# Residue replacements in a minibinder against dCMP deaminase

The target is dCMP deaminase from unclassified Caudoviricetes.

Target sequence: MNNLTKWDRFGLTSAALWASMSKDPSTKVGAYIADWRHRPVSGGYNGFPRGVEDFQHRLDDRAEKYPRTIHAELNAILNARGEIPQFSTLYVHGLPCCGPCCGAAIQAGLSRIVMAYPKNERAFVWNAEHGEVVRSMCAESGVILQSVELV

Starting binder sequence: LSGYNLSDDDQLDEYAQMAIDAIKNGEDPSAFVRDLSDADKVRLVTRFNQKAAAQQGDNPDLTPEFQHEATQRMLELKYGGERRR

Computed backbone of the complex, before any changes:
């Protein structure tokens, strides 16, 4: 059972606000990074890169959408000005962190990942594809990994 | 605490394990970092959490919540604010 601090609730709520900016018709994912003193570092949401057109036919077709979509976590890391401070936390809302984004977070020097997502079919597929890789990389690197159920 | 060289991997491993055991038994986490350089704090926190995660199967009390609380205390953070008025 996860005991969330008020600051972790704030961080996940902030990630949820970032998710609301996503144009993805199926899954809106948001990310928020805070330092160890809880100051905001950055945020992001899943979407196409800057300047890439959000044509509806691309958003409605997974074959067009997936290759163009930058994940919320990666956007949050890329949106940070300069180096991410030591002991920063990445908050994710909507889906669990995929393997490549977890790797990017580790490489960016994040110390903790808190992921909030509903326990639905998408989360089940994610766990089959990425769950063990994400858990093992976090354990081996010393990055604290926490999951929170959205109800 | 004196006498440890946390740039030496074996001594870091030993010190991190000592910190896990002590903090599990209720000792103040900040005591383990009080005199450490910033670089050594990073080394300790990283190894602490690596070891705690690896041992969680045999010791279910070494949860991510334990790791986070210990890390915050080692950084001497004051969440919810014991701030001077």

All structures and binding outcomes here are computed, and none has been checked by experiment.

## Val42Asn

The first step applies Val42Asn to the starting design, the initial running best. Val42, in binder helix 2, rests against target Phe87. The replacement is predicted to weaken binding greatly. No reliable complex emerges, plausibly because a polar amide is a poor partner for an aromatic ring that valine covered with hydrocarbon.

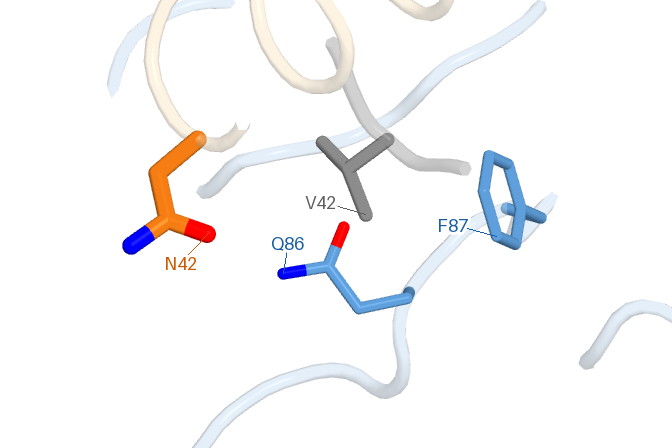
Val42Asn is overlaid on the earlier pose, with the old side chain gray, the new one orange and target Gln86 and Phe87 blue. Dashes in these pictures mark polar contacts in a single prediction; the description keeps to bonds found in a majority of the models.

## His68Glu and Gly80Trp

Binder His68, in helix 3, lies against target Arg112 and hydrogen-bonds to it, while the binder's loop residue Gly80 has no stable target contact. With His68Glu and Gly80Trp, the design is far inferior by the score. Its placement becomes uncertain. Disruption of the Arg112 contact is a possible cause, though this step cannot separate the two replacements.

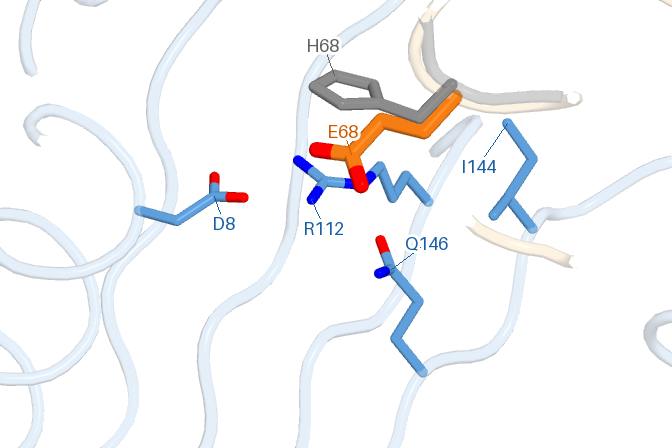
His68Glu is superimposed on the earlier pose near target Asp8, Arg112, Ile144 and Gln146.

## Glu65His

Glu65His replaces a helix 3 residue that hydrogen-bonds to target Gln146. Binding is predicted to diminish sharply, and the model finds no convincing bound arrangement. Histidine may be unable to reproduce the reach or charge of glutamate.

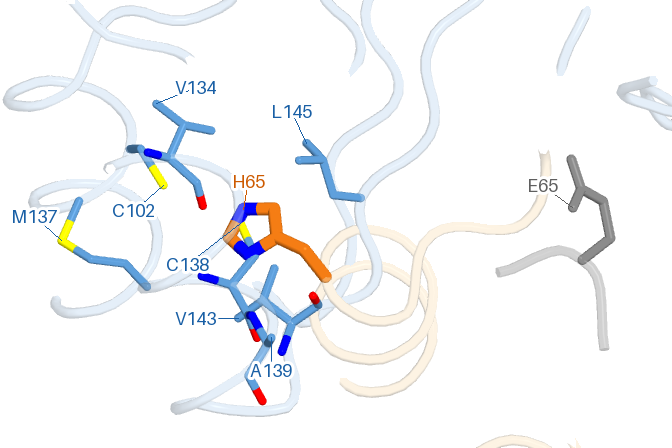
Glu65His is overlaid on the earlier pose, with target residues including Met137, Cys138 and Leu145.

## His68Glu

This step makes His68Glu alone, again removing the binder's partner for target Arg112. The variant is far inferior by the score and cannot be placed reliably, so the penalty does not require Gly80Trp. Although glutamate could in principle pair with arginine, the site appears to prefer the histidine ring, which offers both a flat surface and a hydrogen bond.

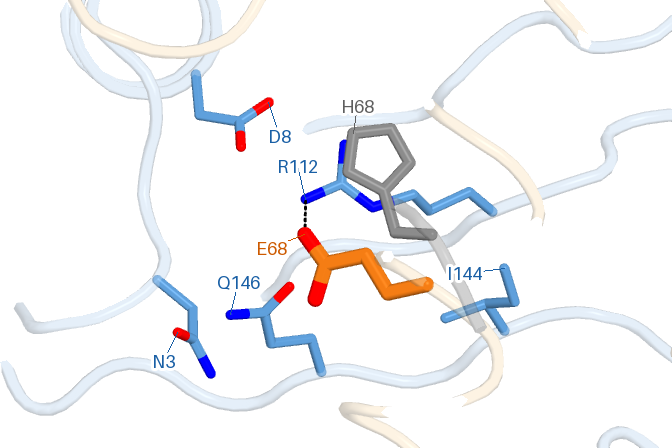
His68Glu is shown with target Asn3, Asp8, Arg112, Ile144 and Gln146.

## Asn49Leu and Glu65Ser

Asn49Leu changes a helix 2 residue lying against target Gly142 and Ile144, and Glu65Ser shortens the hydrogen-bond partner of target Gln146. Together they are predicted to weaken binding substantially. The new contacts are unresolved. Leucine may fit poorly so close to the target backbone, or serine may be too short to stand in for glutamate.

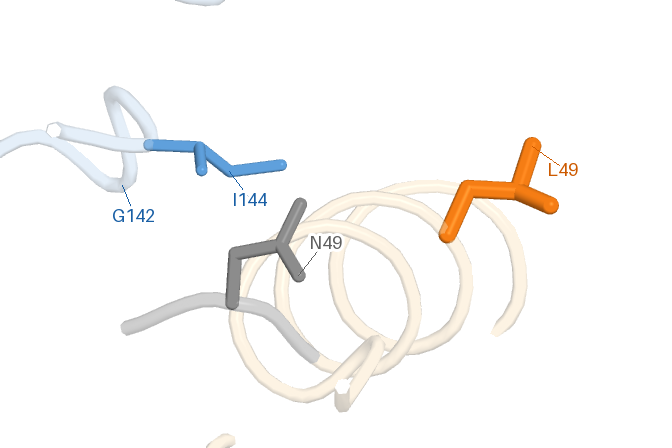
Asn49Leu is placed on the earlier pose beside target Gly142 and Ile144.

## His68Asp

His68Asp puts a short acidic side chain where the binder's histidine meets target Arg112. It is predicted to diminish binding greatly, leaving no dependable model of the complex. As with glutamate, a negative charge seems not to compensate for losing the ring, and nearby target Asp8 might repel either acid.

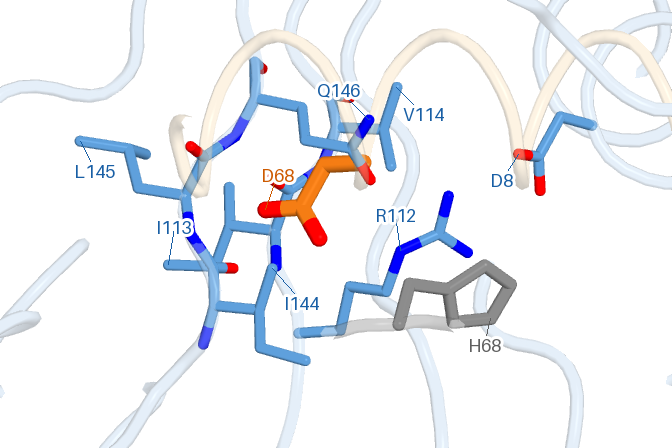
His68Asp is overlaid on the earlier pose among target residues including Asp8, Arg112, Ile144 and Gln146.

## Gln67Ile

Binder Gln67, in helix 3, contacts the target strand residue Ile144. The Gln67Ile variant is inferior by the score.

Isoleucine keeps that contact, and binder Pro64, Glu65 and Tyr79 gain packing against target Leu145, Gln146 and Trp36, respectively. However, binder Gln50 loses its hydrogen bond to the backbone of target Glu140. The branched side chain may shift the binder so that it trades a useful bond for less valuable packing.

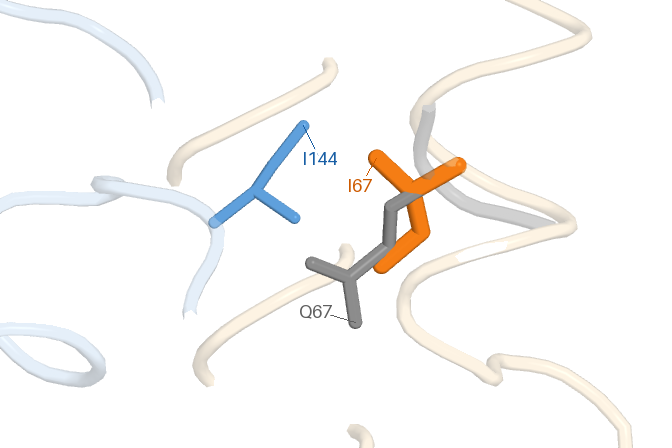
Gln67Ile is shown beside target Ile144.

## Asn49Gln and Tyr79Arg

Asn49Gln lengthens the amide next to target Gly142 and Ile144, while Tyr79Arg changes a helix 3 residue with no persistent target contact in the running best. The pair is predicted to weaken binding markedly. No trustworthy pose results. The longer amide could crowd the target backbone, but the new arginine could also be responsible.

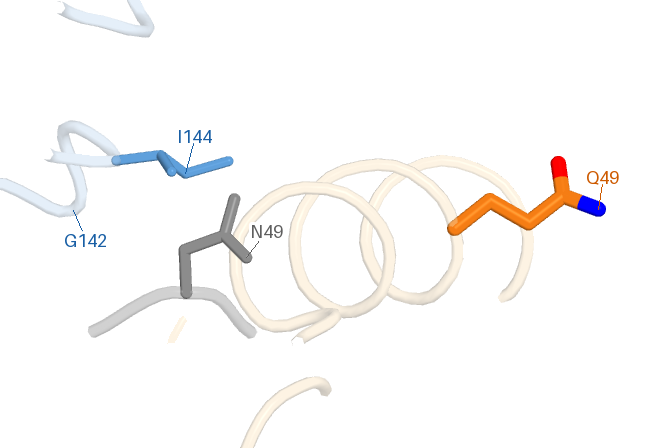
Asn49Gln is superimposed on the earlier pose with target Gly142 and Ile144.

## Asn49Asp and Glu65Gln

Asn49Asp adds a charge beside target Gly142 and Ile144, and Glu65Gln removes one from the partner of target Gln146. By the score, this design is far inferior, and its binding mode is undetermined. Both replacements nearly preserve shape, which points to charge or hydrogen bonding at one or both positions. The starting design remains the running best.

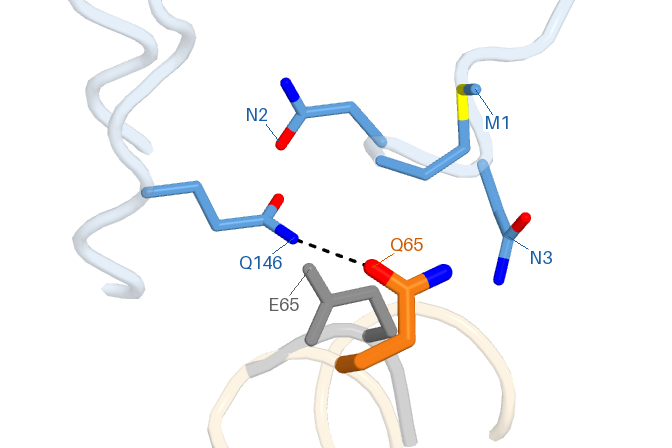
Glu65Gln is shown with target Met1, Asn2, Asn3 and Gln146.

## Leu77Ala

Leu77Ala trims a helix 3 side chain that leans on target Trp36. The replacement is predicted to strengthen binding and is carried forward in the running best.

Ala77 has no lasting target contact, but binder Tyr79 now settles against Trp36. Removing the leucine may let the helix present this aromatic ring more favorably, while alanine supports the helical fold.

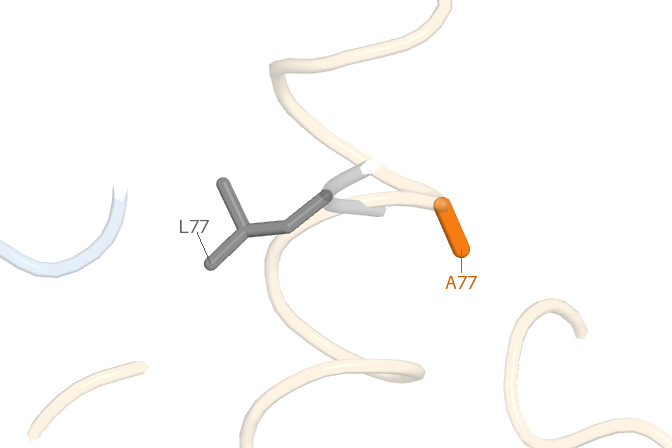
Leu77Ala is shown with the old binder overlaid on the new pose and no target residue close enough to draw.

## Ala53Leu and Gln67Met

Ala53Leu enlarges the helix 2 residue touching target Ala139, and Gln67Met removes the amide beside target Ile144. The combination is far inferior to the running best by the score. Both new side chains retain the same partners, so the contacts do not explain the decline.

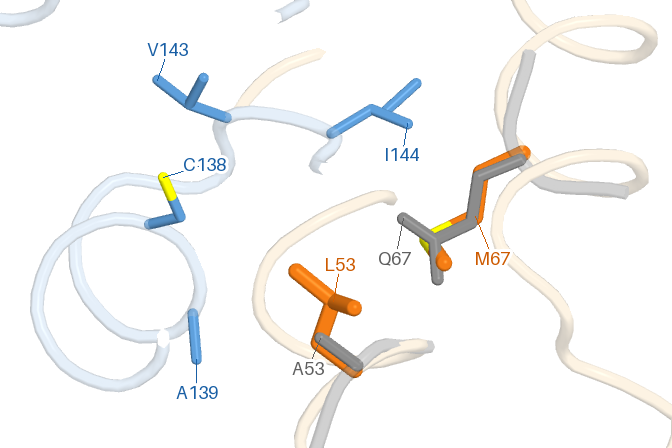
Ala53Leu and Gln67Met appear with target Cys138, Ala139, Val143 and Ile144.

## Ala53Phe and Pro64Met

In the running best, binder Ala53 meets target Ala139, and Pro64 of helix 3 lies against target Leu145 and Gln146. Ala53Phe with Pro64Met is predicted to diminish binding severely. The complex is no longer well defined. Position 53 may lack room for a large side chain, consistent with the preceding step, although the loss of rigid proline may also matter.

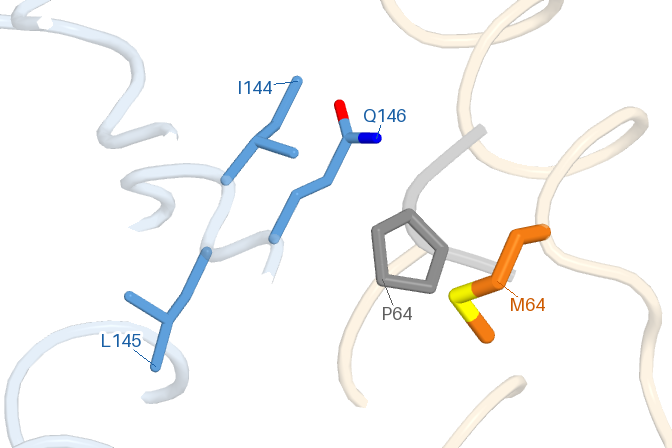
Pro64Met is overlaid on the earlier pose beside target Ile144, Leu145 and Gln146.

## Leu75Val and Gly80Ala

Leu75Val shortens a helix 3 residue contacting target Trp36 and Phe87, and Gly80Ala alters a loop residue that now grazes Trp36. Predicted binding is essentially unchanged, and the pair is not kept. Val75 reaches both rings, while Ala80 has no stable contact. A smaller hydrophobic residue thus appears sufficient at position 75.

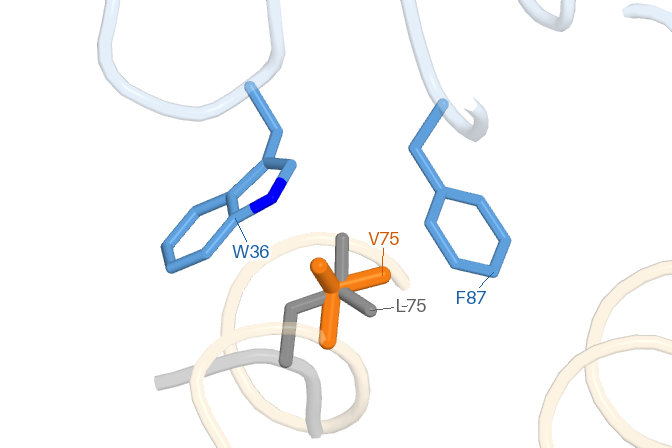
Leu75Val is shown with target Trp36 and Phe87.

## Arg34Glu and His68Asp

Arg34Glu reverses the charge of a binder loop residue with no regular target partner, and His68Asp replaces the ring that hydrogen-bonds to target Arg112. The design is far inferior by the score, and its contacts cannot be assigned. His68Asp may be enough to explain this, given its effect alone on the starting design.

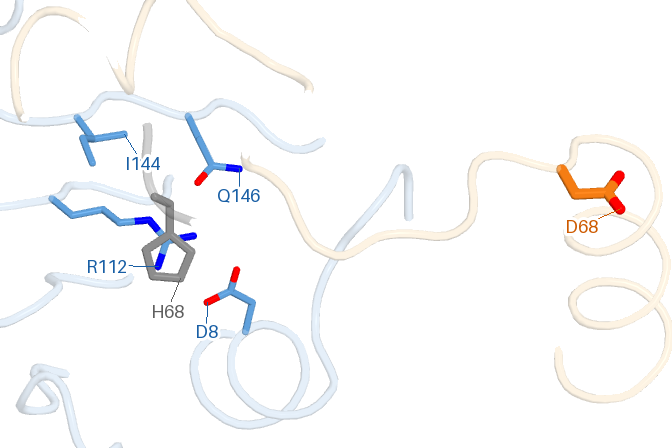
His68Asp is placed on the earlier pose with target Asp8, Arg112, Ile144 and Gln146.

## Leu75Val and Tyr79Trp

This step combines Leu75Val, at the contact with target Trp36 and Phe87, with Tyr79Trp, whose original ring touches Trp36. The pair is predicted to boost binding, and both replacements join Leu77Ala in the running best.

Val75 keeps both partners, and binder Trp79 spans target Trp36, Gln86 and Phe87. The broader ring may help in this particular background, since Leu75Val brings no gain alongside Gly80Ala, but this step isolates neither replacement.

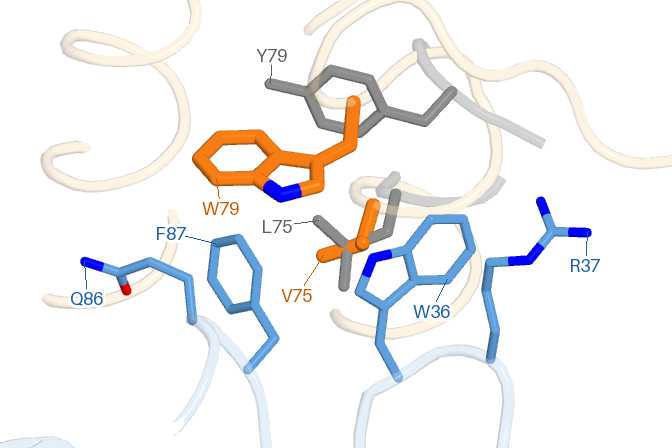
Leu75Val and Tyr79Trp are shown with target Trp36, Arg37, Gln86 and Phe87.

## Gln50Arg and Glu65Leu

Binder Gln50, in helix 2, hydrogen-bonds to the backbone of target Glu140 and rests against Ser141, while binder Glu65 now only brushes target Gln146. Gln50Arg with Glu65Leu is predicted to weaken binding greatly. No credible bound arrangement remains. Loss of the backbone hydrogen bond is a plausible cause, though every variant lacking Glu65 has also fared poorly.

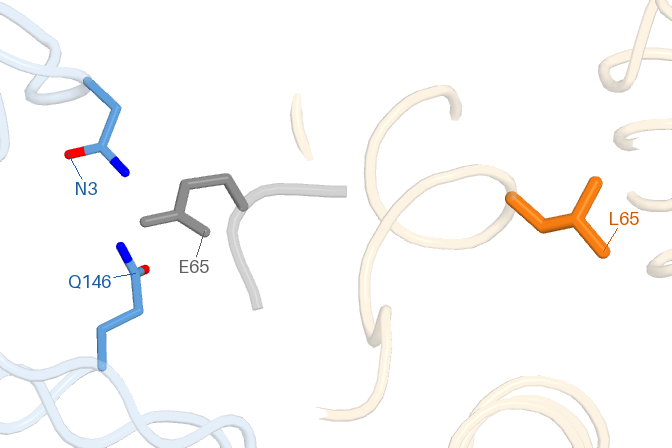
Glu65Leu is overlaid on the earlier pose near target Asn3 and Gln146.

## Lys41Met and Trp79Tyr

Lys41Met changes a helix 2 residue with no sustained target contact, and Trp79Tyr restores tyrosine where tryptophan meets target Trp36, Gln86 and Phe87. The pair is superior by the score and enters the running best.

Binder Met41 lies against target Phe87. Binder Tyr79 touches target Trp36 and forms a backbone hydrogen bond with target Arg37, while binder Pro64 loses its contact with target Leu145. Methionine may take over the hydrophobic coverage of Phe87, making the larger ring unnecessary, but the two contributions cannot be separated.

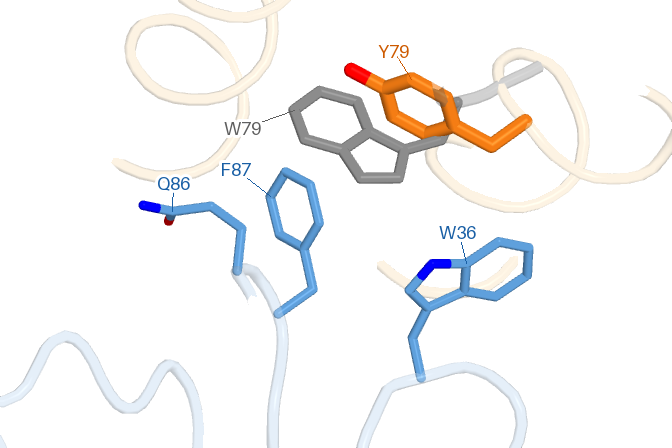
Trp79Tyr is shown with target Trp36, Gln86 and Phe87.

## Lys41Met, Leu75Val and Leu77Ala

The overall best design carries Lys41Met, Leu75Val and Leu77Ala, with position 79 back at tyrosine. It is far superior to the starting design by the score, and its interface is predicted with confidence.

Final binder sequence: LSGYNLSDDDQLDEYAQMAIDAIKNGEDPSAFVRDLSDADMVRLVTRFNQKAAAQQGDNPDLTPEFQHEATQRMVEAKYGGERRR

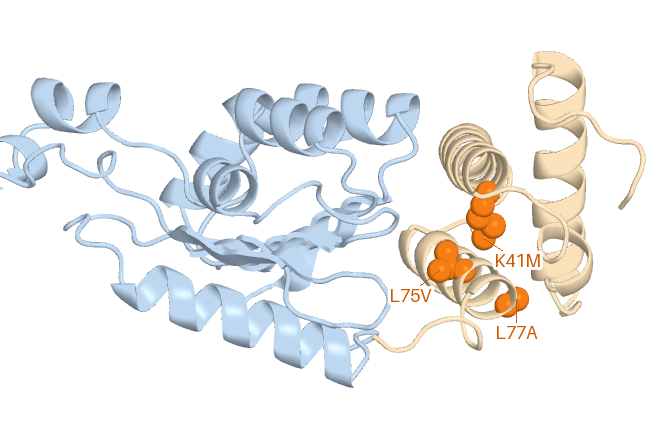
The final complex is shown with the target pale blue, the binder pale orange and the side chains that differ from the start as orange spheres.

The predictions favor nonpolar coverage of target Trp36 and Phe87. Binder Met41, Val45 and Val75 meet Phe87, while Val75 and an aromatic residue at 79 meet Trp36. Alanine is preferred to leucine at 77, and valine to asparagine at 42, which ends up beside target Gln86. In the final model, binder Glu76 also touches Trp36, and binder Gln72 and Arg85 form backbone hydrogen bonds with target Trp36 and Arg39, respectively, though no step tests these three positions.

Elsewhere, the predictions favor the binder's original side chains: His68 against target Arg112, Gln50 bonded to the backbone of target Glu140, and the amides of Asn49 and Gln67 beside target Ile144, together with small Ala53, rigid Pro64 and acidic Glu65. Single replacements argue against acids at 68, histidine at 65, isoleucine at 67 and asparagine at 42. Bulk at 53 and the changes tried at 49, 50 and 64 also appear unfavorable, although that evidence comes only from paired replacements.